Mutations in a minibinder against an HMA domain-containing protein

The binder covers one helix of an HMA domain-containing protein, together with the loop leading into it and a neighbouring strand and loop. Glycines and alanines leave the target backbone exposed near the start of the helix, and charged side chains of both signs surround this patch.

Target sequence: MKKVIAGFLLAAGLSTAALAAEKTETIQVSGWHCGGCAAKTESALKDVKGVTTVLADRNKKSVTVTYDDSKVKRADLEKAITDSGFSAN

The starting design is a 66-residue minibinder that meets this surface with two helices.

Starting sequence: SNVDEIIEIIDDIFDKIVKTIAKIVEKIVEKYIGGEKAKKVVKKIVSIIADIAEPIQDYIKKYLRN

Predicted complex (target, then binder):
């Protein structure tokens, strides 16, 4: 009983936690007034240690970030965005 | 308006161009530098490329609106 339940939880966790201890967050970004601005934001966030994937959507004015929340906090992501010359909301 | 749509298309094209260049630069830089240091170099190069592209985009937009 315990071993079966643990195996089930591990399997379900592996399906989600294949990205183990990872968080996905969408951050609204202001200041993308140029065609290359979203790419600048993406490259800046990819430079943050612990960030796994970054997808900037210029049309939605947002960036979706997957990261290890034991290494990286939202404040670190916001700092990377503001250091690039944009605003995190 | 049709001008606003054209401007949006131009912005989308530049977004794709810069993102594509970033991927190529990342692959090249990673051959010579570790992955974390490579991302810092790529960030700087992408920033330079975007800053060079911005005046061109601004000129096109100004022309289309006048």
């Amino acid at each position: 009983m315990k071993k079966v339940i643990a195996g089930f939880l591990l399997a379900a966790g592996l399906s989600t936690a294949a990205l183990a201890a990872e968080k996905t967050e969408t951050i609204q970004v202001s200041g993308w007034h140029c065609g290359g601005c979203a790419a600048k934001t993406e490259s800046a966030l990819k430079d943050v240690k612990g960030v796994t994937t970054v997808l900037a959507d210029r049309n939605k004015k947002s960036v979706t970030v997957t990261y290890d929340d034991s290494k990286v906090k939202r404040a670190d992501l916001e700092k990377a965005i503001t250091d690039s010359g944009f605003s995190a909301n | 308006s049709n001008v606003d749509e054209i401007i949006e298309i131009i912005d989308d094209i530049f977004d794709k161009i810069v993102k594509t260049i970033a991927k190529i630069v990342e692959k090249i830089v990673e051959k010579y530098i570790g992955g974390e240091k490579a991302k810092k170099v790529v960030k700087k190069i992408v920033s330079i490329i975007a800053d060079i592209a911005e005046p061109i985009q601004d000129y096109i937009k100004k022309y289309l609106r006048n």

All structures here are predicted, and every binding outcome is inferred from them rather than measured. Each mutant is made from, and compared with, the best design so far, called the reference.

The first mutant combines F14W and V46I. Binder F14, in helix 1, rests against target G35, and V46, in helix 2, against target A39 and S43. With both installed, the design is predicted to be an inferior binder, and neither is kept. W14 still meets target G35 and I46 adds target K40, but binder D12 loses its salt bridge to target R58, and binder D15 its backbone hydrogen bond to target G35. The added bulk may shift the seating of helix 1.

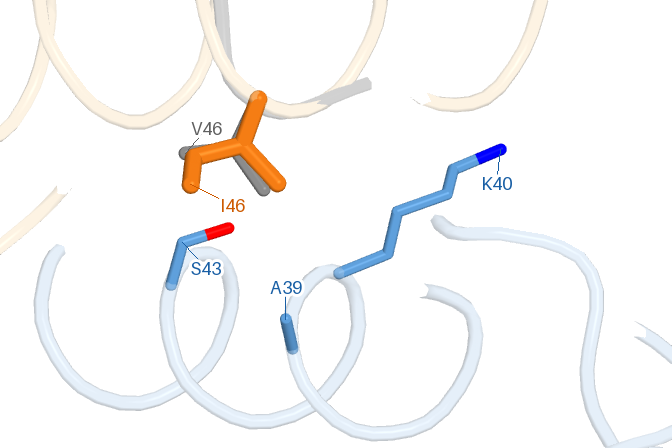
V46I beside target A39, K40 and S43, with the old side chain in gray, the new one in orange and target residues in blue. In every panel, a dashed line is a polar contact in that particular model; some don't hold up in repeat predictions, and the text doesn't count them.

K43H and A50W both alter helix 2. Binder K43 lies along target S43 and A44 and pairs with target D47, while A50 sits against target G36 and K40. The predicted interaction suffers greatly, and the mutant is dropped. No reliable bound arrangement emerges. Tryptophan may not fit where alanine approaches the target so closely, and the shorter, mostly neutral histidine is unlikely to reproduce the contacts of lysine.

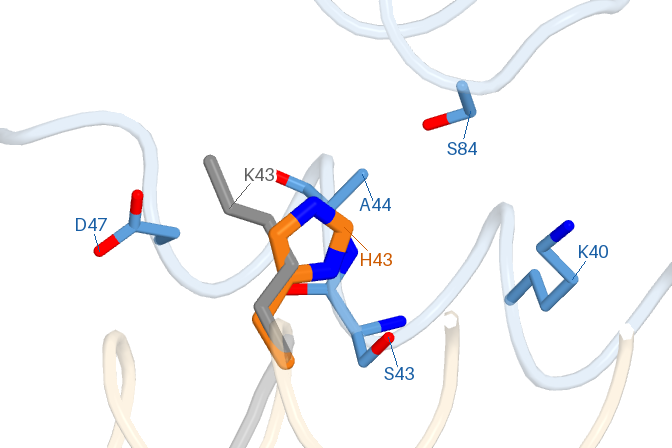
K43H, overlaid on the reference pose, near target S43, A44 and D47.

K19H comes with A50D. Binder K19 touches target A39, forms a salt bridge with E42 and hydrogen bonds to the backbone of A56, and binder A50 meets target G36 and K40. This variant's predicted affinity sinks far below that of the reference, which stands. Its placement on the target is uncertain. Possible causes are a lost lysine salt bridge and the cost of burying a carboxylate at position 50.

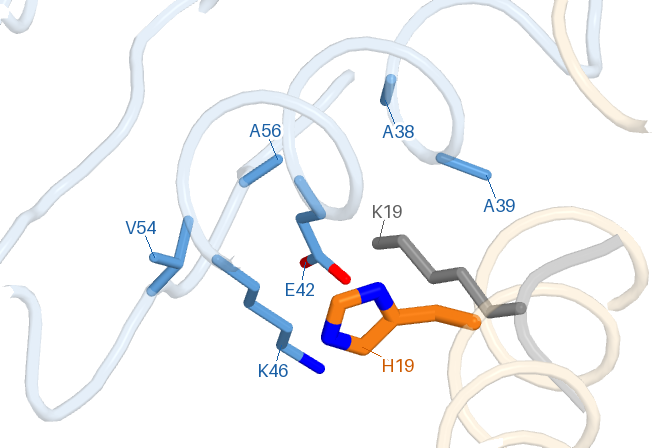
K19H, overlaid on the reference pose, near target A39, E42 and A56.

E26K and K40E reverse two charges. Binder E26 has no persistent target contact, whereas binder K40 has a hydrogen bond to target D47 that involves the backbone. Computed affinity is greatly diminished versus the reference, so both are discarded. The hydrogen bond survives and K26 stays clear of the target, so the contacts do not explain the loss. Repulsion between the new E40 and target D47 is one possibility.

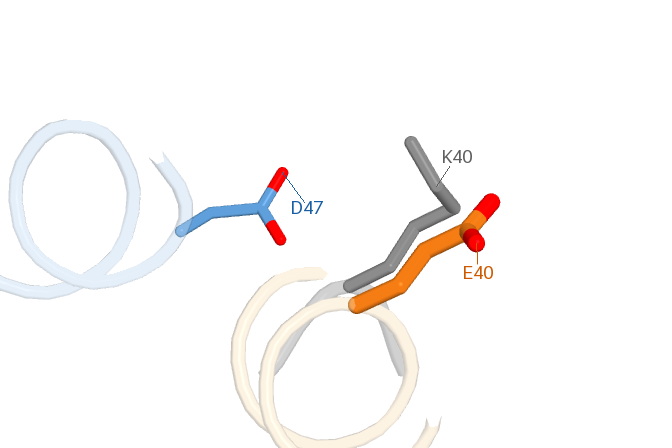
Binder K40E beside target D47.

The next mutant carries D12S and K40R. Binder D12 forms a salt bridge with target R58, and binder K40 has its hydrogen bond to target D47. The predicted outcome is a gain of affinity, and this mutant becomes the reference. R40 keeps the bond and also lies against target D47, while S12 only grazes target R58. Binder D11 now meets target C34 and G35 and bonds to the G35 backbone, as binder D15 gives up its own bond there. The gain may reflect the broader arginine contact or the resettling of helix 1, and neither mutation can be credited alone.

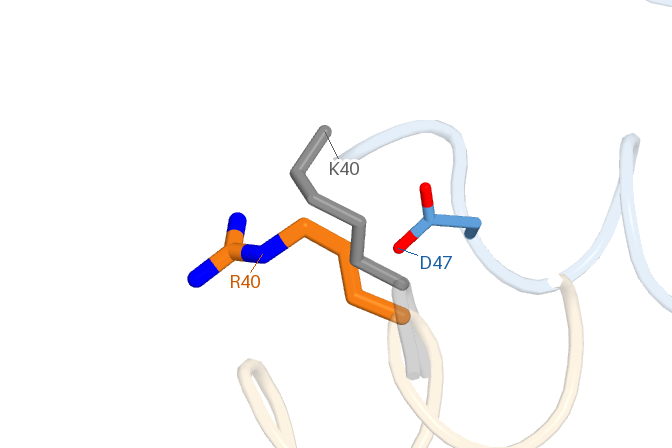
Binder K40R beside target D47.

K19A and K43V replace two binder lysines, which form salt bridges with target E42 and D47, respectively, and lie along the target helix. This form of the binder is expected to grip the target far less tightly and is set aside. It has no well-defined binding mode. Short nonpolar side chains offer neither the reach nor the charge of lysine, which plausibly loosens both helices at once.

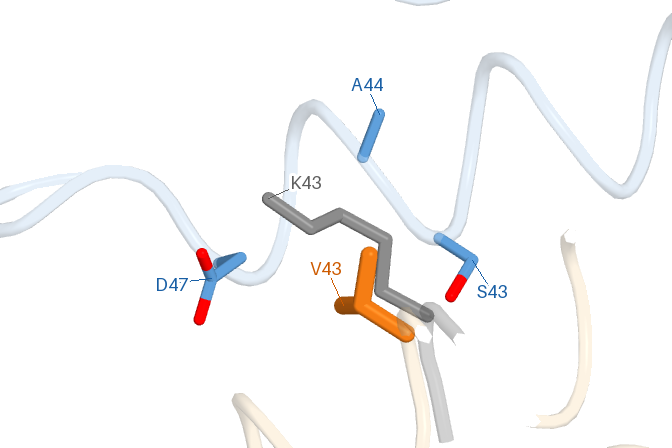
K43V with target S43, A44 and D47.

D11W is paired with A50L. Binder D11 links target C34, G35 and R58, and A50 faces target G36 and K40. With these mutations installed, the design is predicted to be a far inferior binder, leaving the reference unchanged. The complex cannot be modelled with confidence. Both larger side chains may crowd the glycine-rich patch, and tryptophan also removes the charge that pairs with target R58.

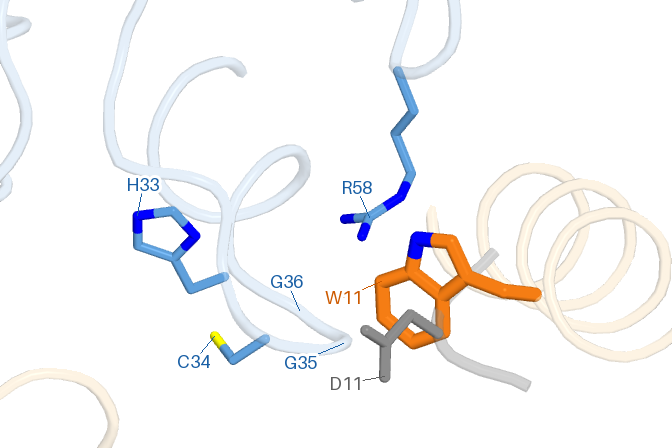
D11W, overlaid on the reference pose, near target C34, G35 and R58.

D11S and K43S put serine in place of binder residues that pair with target R58 and D47, respectively. The modelled interaction suffers severely, and the pair is rejected. No dependable pose is found. Crowding is unlikely with so small a side chain, so the loss of charge pairing and contact area is the more plausible cause.

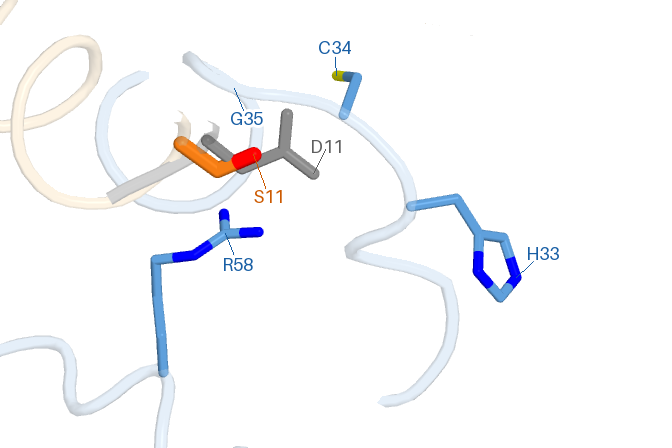
D11S with target H33, C34, G35 and R58.

R40P and Q57K lie toward opposite ends of helix 2. Binder R40 contacts target D47, and Q57 touches target G35 and hydrogen bonds to its backbone. The variant's computed affinity falls far below the reference, and it is not carried forward. Its position on the target is unresolved. Proline lacks the amide hydrogen used in helical bonding and may distort the helix, while lysine may fit the target loop less well than glutamine.

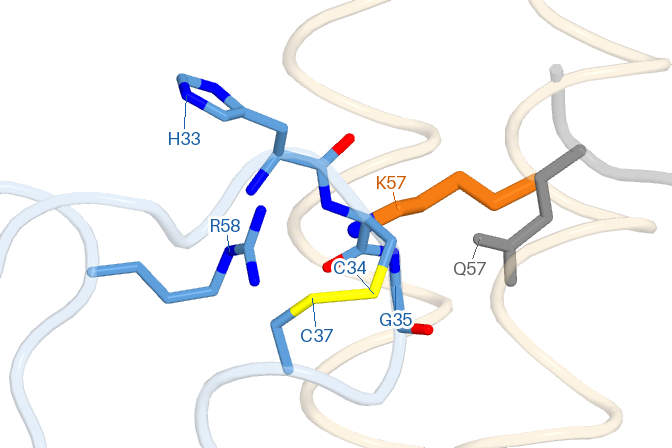
Q57K, overlaid on the reference pose, near target H33, C34 and G35.

E8Q and Q57M change the binder glutamate that pairs with target R58 and the glutamine that bonds to target G35. Predicted affinity is sharply diminished, and the reference stays. The mutant cannot be placed reliably. Q8 has no charge for a salt bridge and M57 has no side-chain hydrogen bond donor, so either could account for the loss.

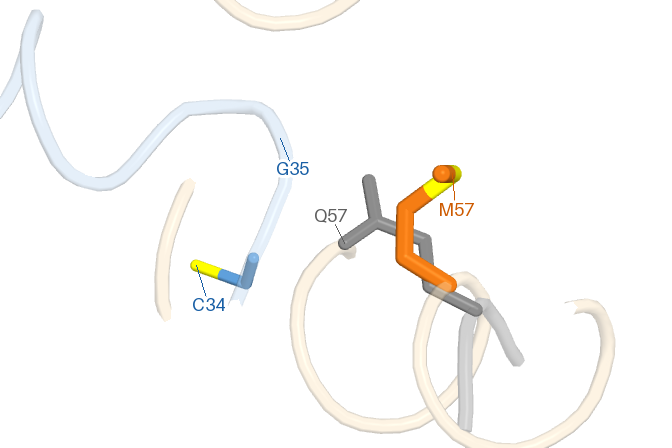
Q57M, overlaid on the reference pose, near target C34 and G35.

D15N is combined with K43F. Binder D15 hydrogen bonds to the backbone of target G36, A38 and A39 and pairs with R58, while binder K43 pairs with target D47. The prediction is a large loss of affinity, and neither mutation is retained. N15 keeps only the bond to target A39 and contact with R58. F43 meets target S43, A44 and S84 but leaves D47, and binder D11 loses its bond to target G35. The new contacts apparently do too little to offset those given up.

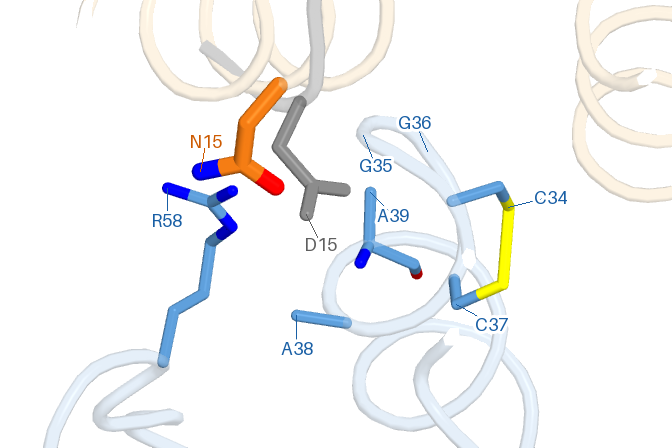
D15N with target G36, A38, A39 and R58.

V18S and Q57E affect binder residues that touch target A39 and G35, respectively. This form is predicted to grip the target less tightly and is dropped. S18 only brushes target G36 and A39, while E57 retains a bond to the G35 backbone. Elsewhere, binder E8 loses its salt bridge to target R58, and binder D11 shifts from the target loop toward R58. A weaker nonpolar contact at position 18 may contribute, although the rearrangements obscure the cause.

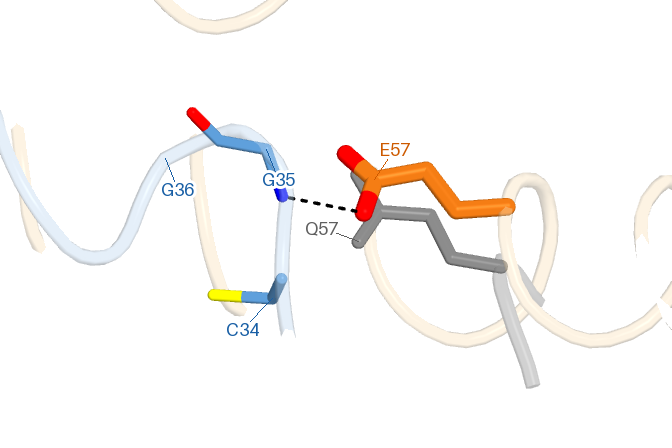
Q57E with target C34, G35 and G36.

E54D and K61R each preserve a charge. Binder E54 lightly touches target C34, and K61 hydrogen bonds to the backbone of target H33. With both installed, the design is expected to be a much poorer binder, so the reference holds. The new residues make the same contacts as the old, which leaves the size of the loss unexplained. An indirect effect is possible, since binder D11 and D15 lose bonds to target G35 and G36, respectively, though D15 gains one to G35.

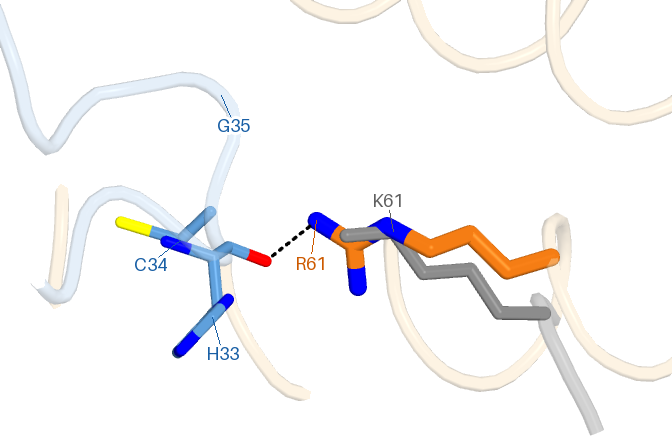
K61R with target H33, C34 and G35.

K19P accompanies K39E. Binder K19 pairs with target E42, and K39 skims target K46 and D47. The predicted interaction suffers heavily, and the mutant is discarded. No clear bound pose results. Proline removes the charge facing target E42 and probably disrupts helix 1, while the effect of E39 cannot be separated out.

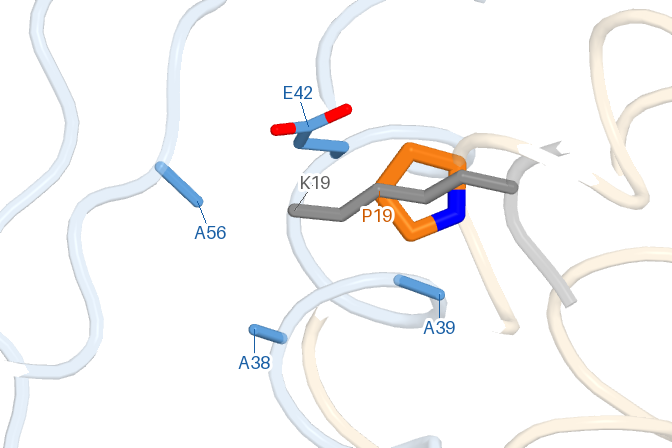
K19P, overlaid on the reference pose, near target A38, A39, E42 and A56.

K16V and Y63L change one residue in each binder helix, neither in lasting contact with the target. The variant's predicted affinity sinks far below the reference, and both are left behind. The new residues also stay off the target, and contact with target G36 merely passes from binder F14 to V18. These contacts do not account for the result, though valine's low helix propensity might affect the binder's own fold.

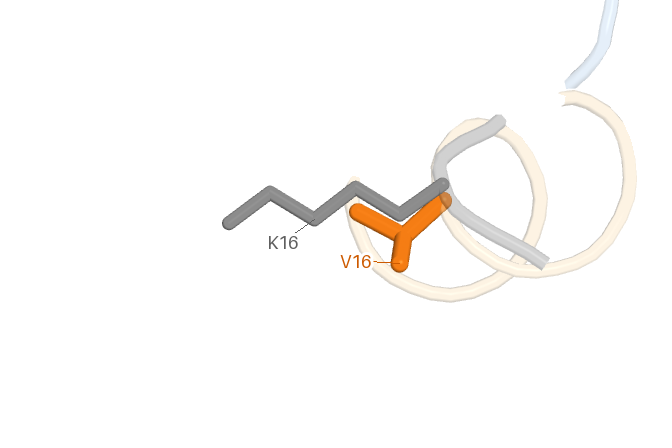
K16V, with no target residue near enough to be drawn.

D15F is introduced with S47D. Binder D15 bonds to the backbone at the start of the target helix and pairs with target R58, while binder S47 only grazes target K40. Predicted affinity is improved over the reference, and both mutations are carried forward. F15 spreads across target A38, A39, E42 and R58, and binder D47 lightly touches target K40 and S43. Binder D11 loses its bond to target G35. The ring may compensate for the lost polar bonds by covering the alanines and the aliphatic parts of the charged residues. Binder D47 may also attract target K40, so the credit cannot be assigned.

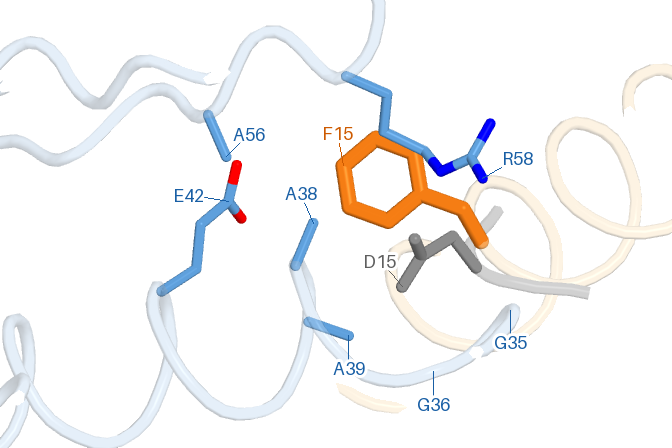
D15F with target A38, A39, E42 and R58.

K43W and K61S replace the binder lysine lying along target S43, A44 and D47 and the one bonded to target H33. The computed outcome is a large loss of affinity, and the reference is retained. The bound arrangement is uncertain. Tryptophan may fit poorly against the target helix, and serine is probably too short to reach the H33 backbone.

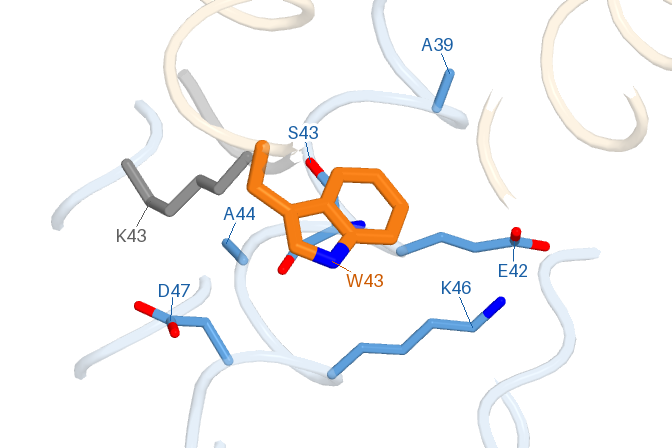
K43W, overlaid on the reference pose, near target S43, A44 and D47.

F14Y is paired with Q57M. Binder F14 covers target G35 and G36, and Q57 bonds to the G35 backbone. This form is predicted to grip the target far less tightly and is not kept. It yields no trustworthy pose. The added hydroxyl may be hard to accommodate against the glycines, and methionine cannot donate glutamine's hydrogen bond. Both mutants containing Q57M fare badly, but neither isolates it.

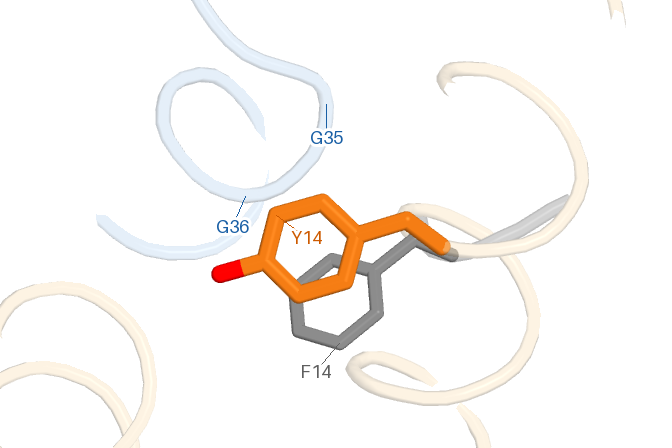
F14Y with target G35 and G36.

The best design overall carries D12S, D15F, K40R and S47D. Its interface is modelled with confidence, and it is predicted to bind far better than the starting design.

Final sequence: SNVDEIIEIIDSIFFKIVKTIAKIVEKIVEKYIGGEKAKRVVKKIVDIIADIAEPIQDYIKKYLRN

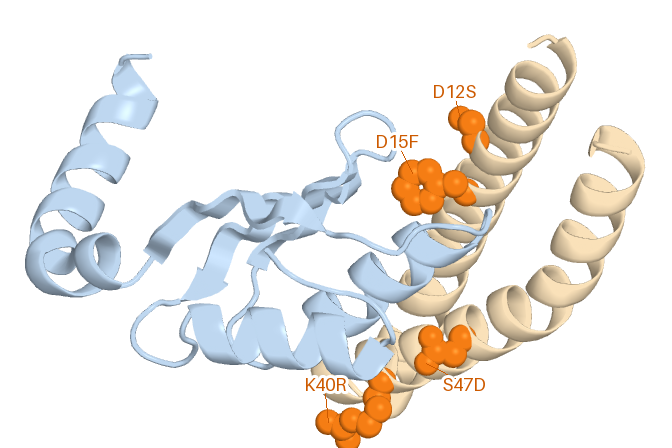
The final complex, with the target in pale blue, the binder in pale orange and the side chains that differ from the start as orange spheres.

The predictions favor a close nonpolar fit over the target's glycines and alanines. On the binder, this means phenylalanine at 14 against target G35 and G36, phenylalanine at 15 over target A38 and A39, valines at 18 and 46, and a small alanine at 50. Around that centre they favor complementary charges, with binder E8 and D11 facing target R58, binder K19 facing target E42, and binder D51 facing target K40. Long basic side chains at binder positions 40 and 43 suit the area around target D47, although K43 makes no salt bridge in the final model. Binder Q57 and K61 supply hydrogen bonds to the target loop backbone.

The predictions argue against added bulk at binder positions 14 and 50, prolines within the helices, and replacement of binder D11, K19, K43 or Q57. Even conservative or non-contacting changes can be costly. Because all mutations come in pairs, these preferences for individual positions remain inferences.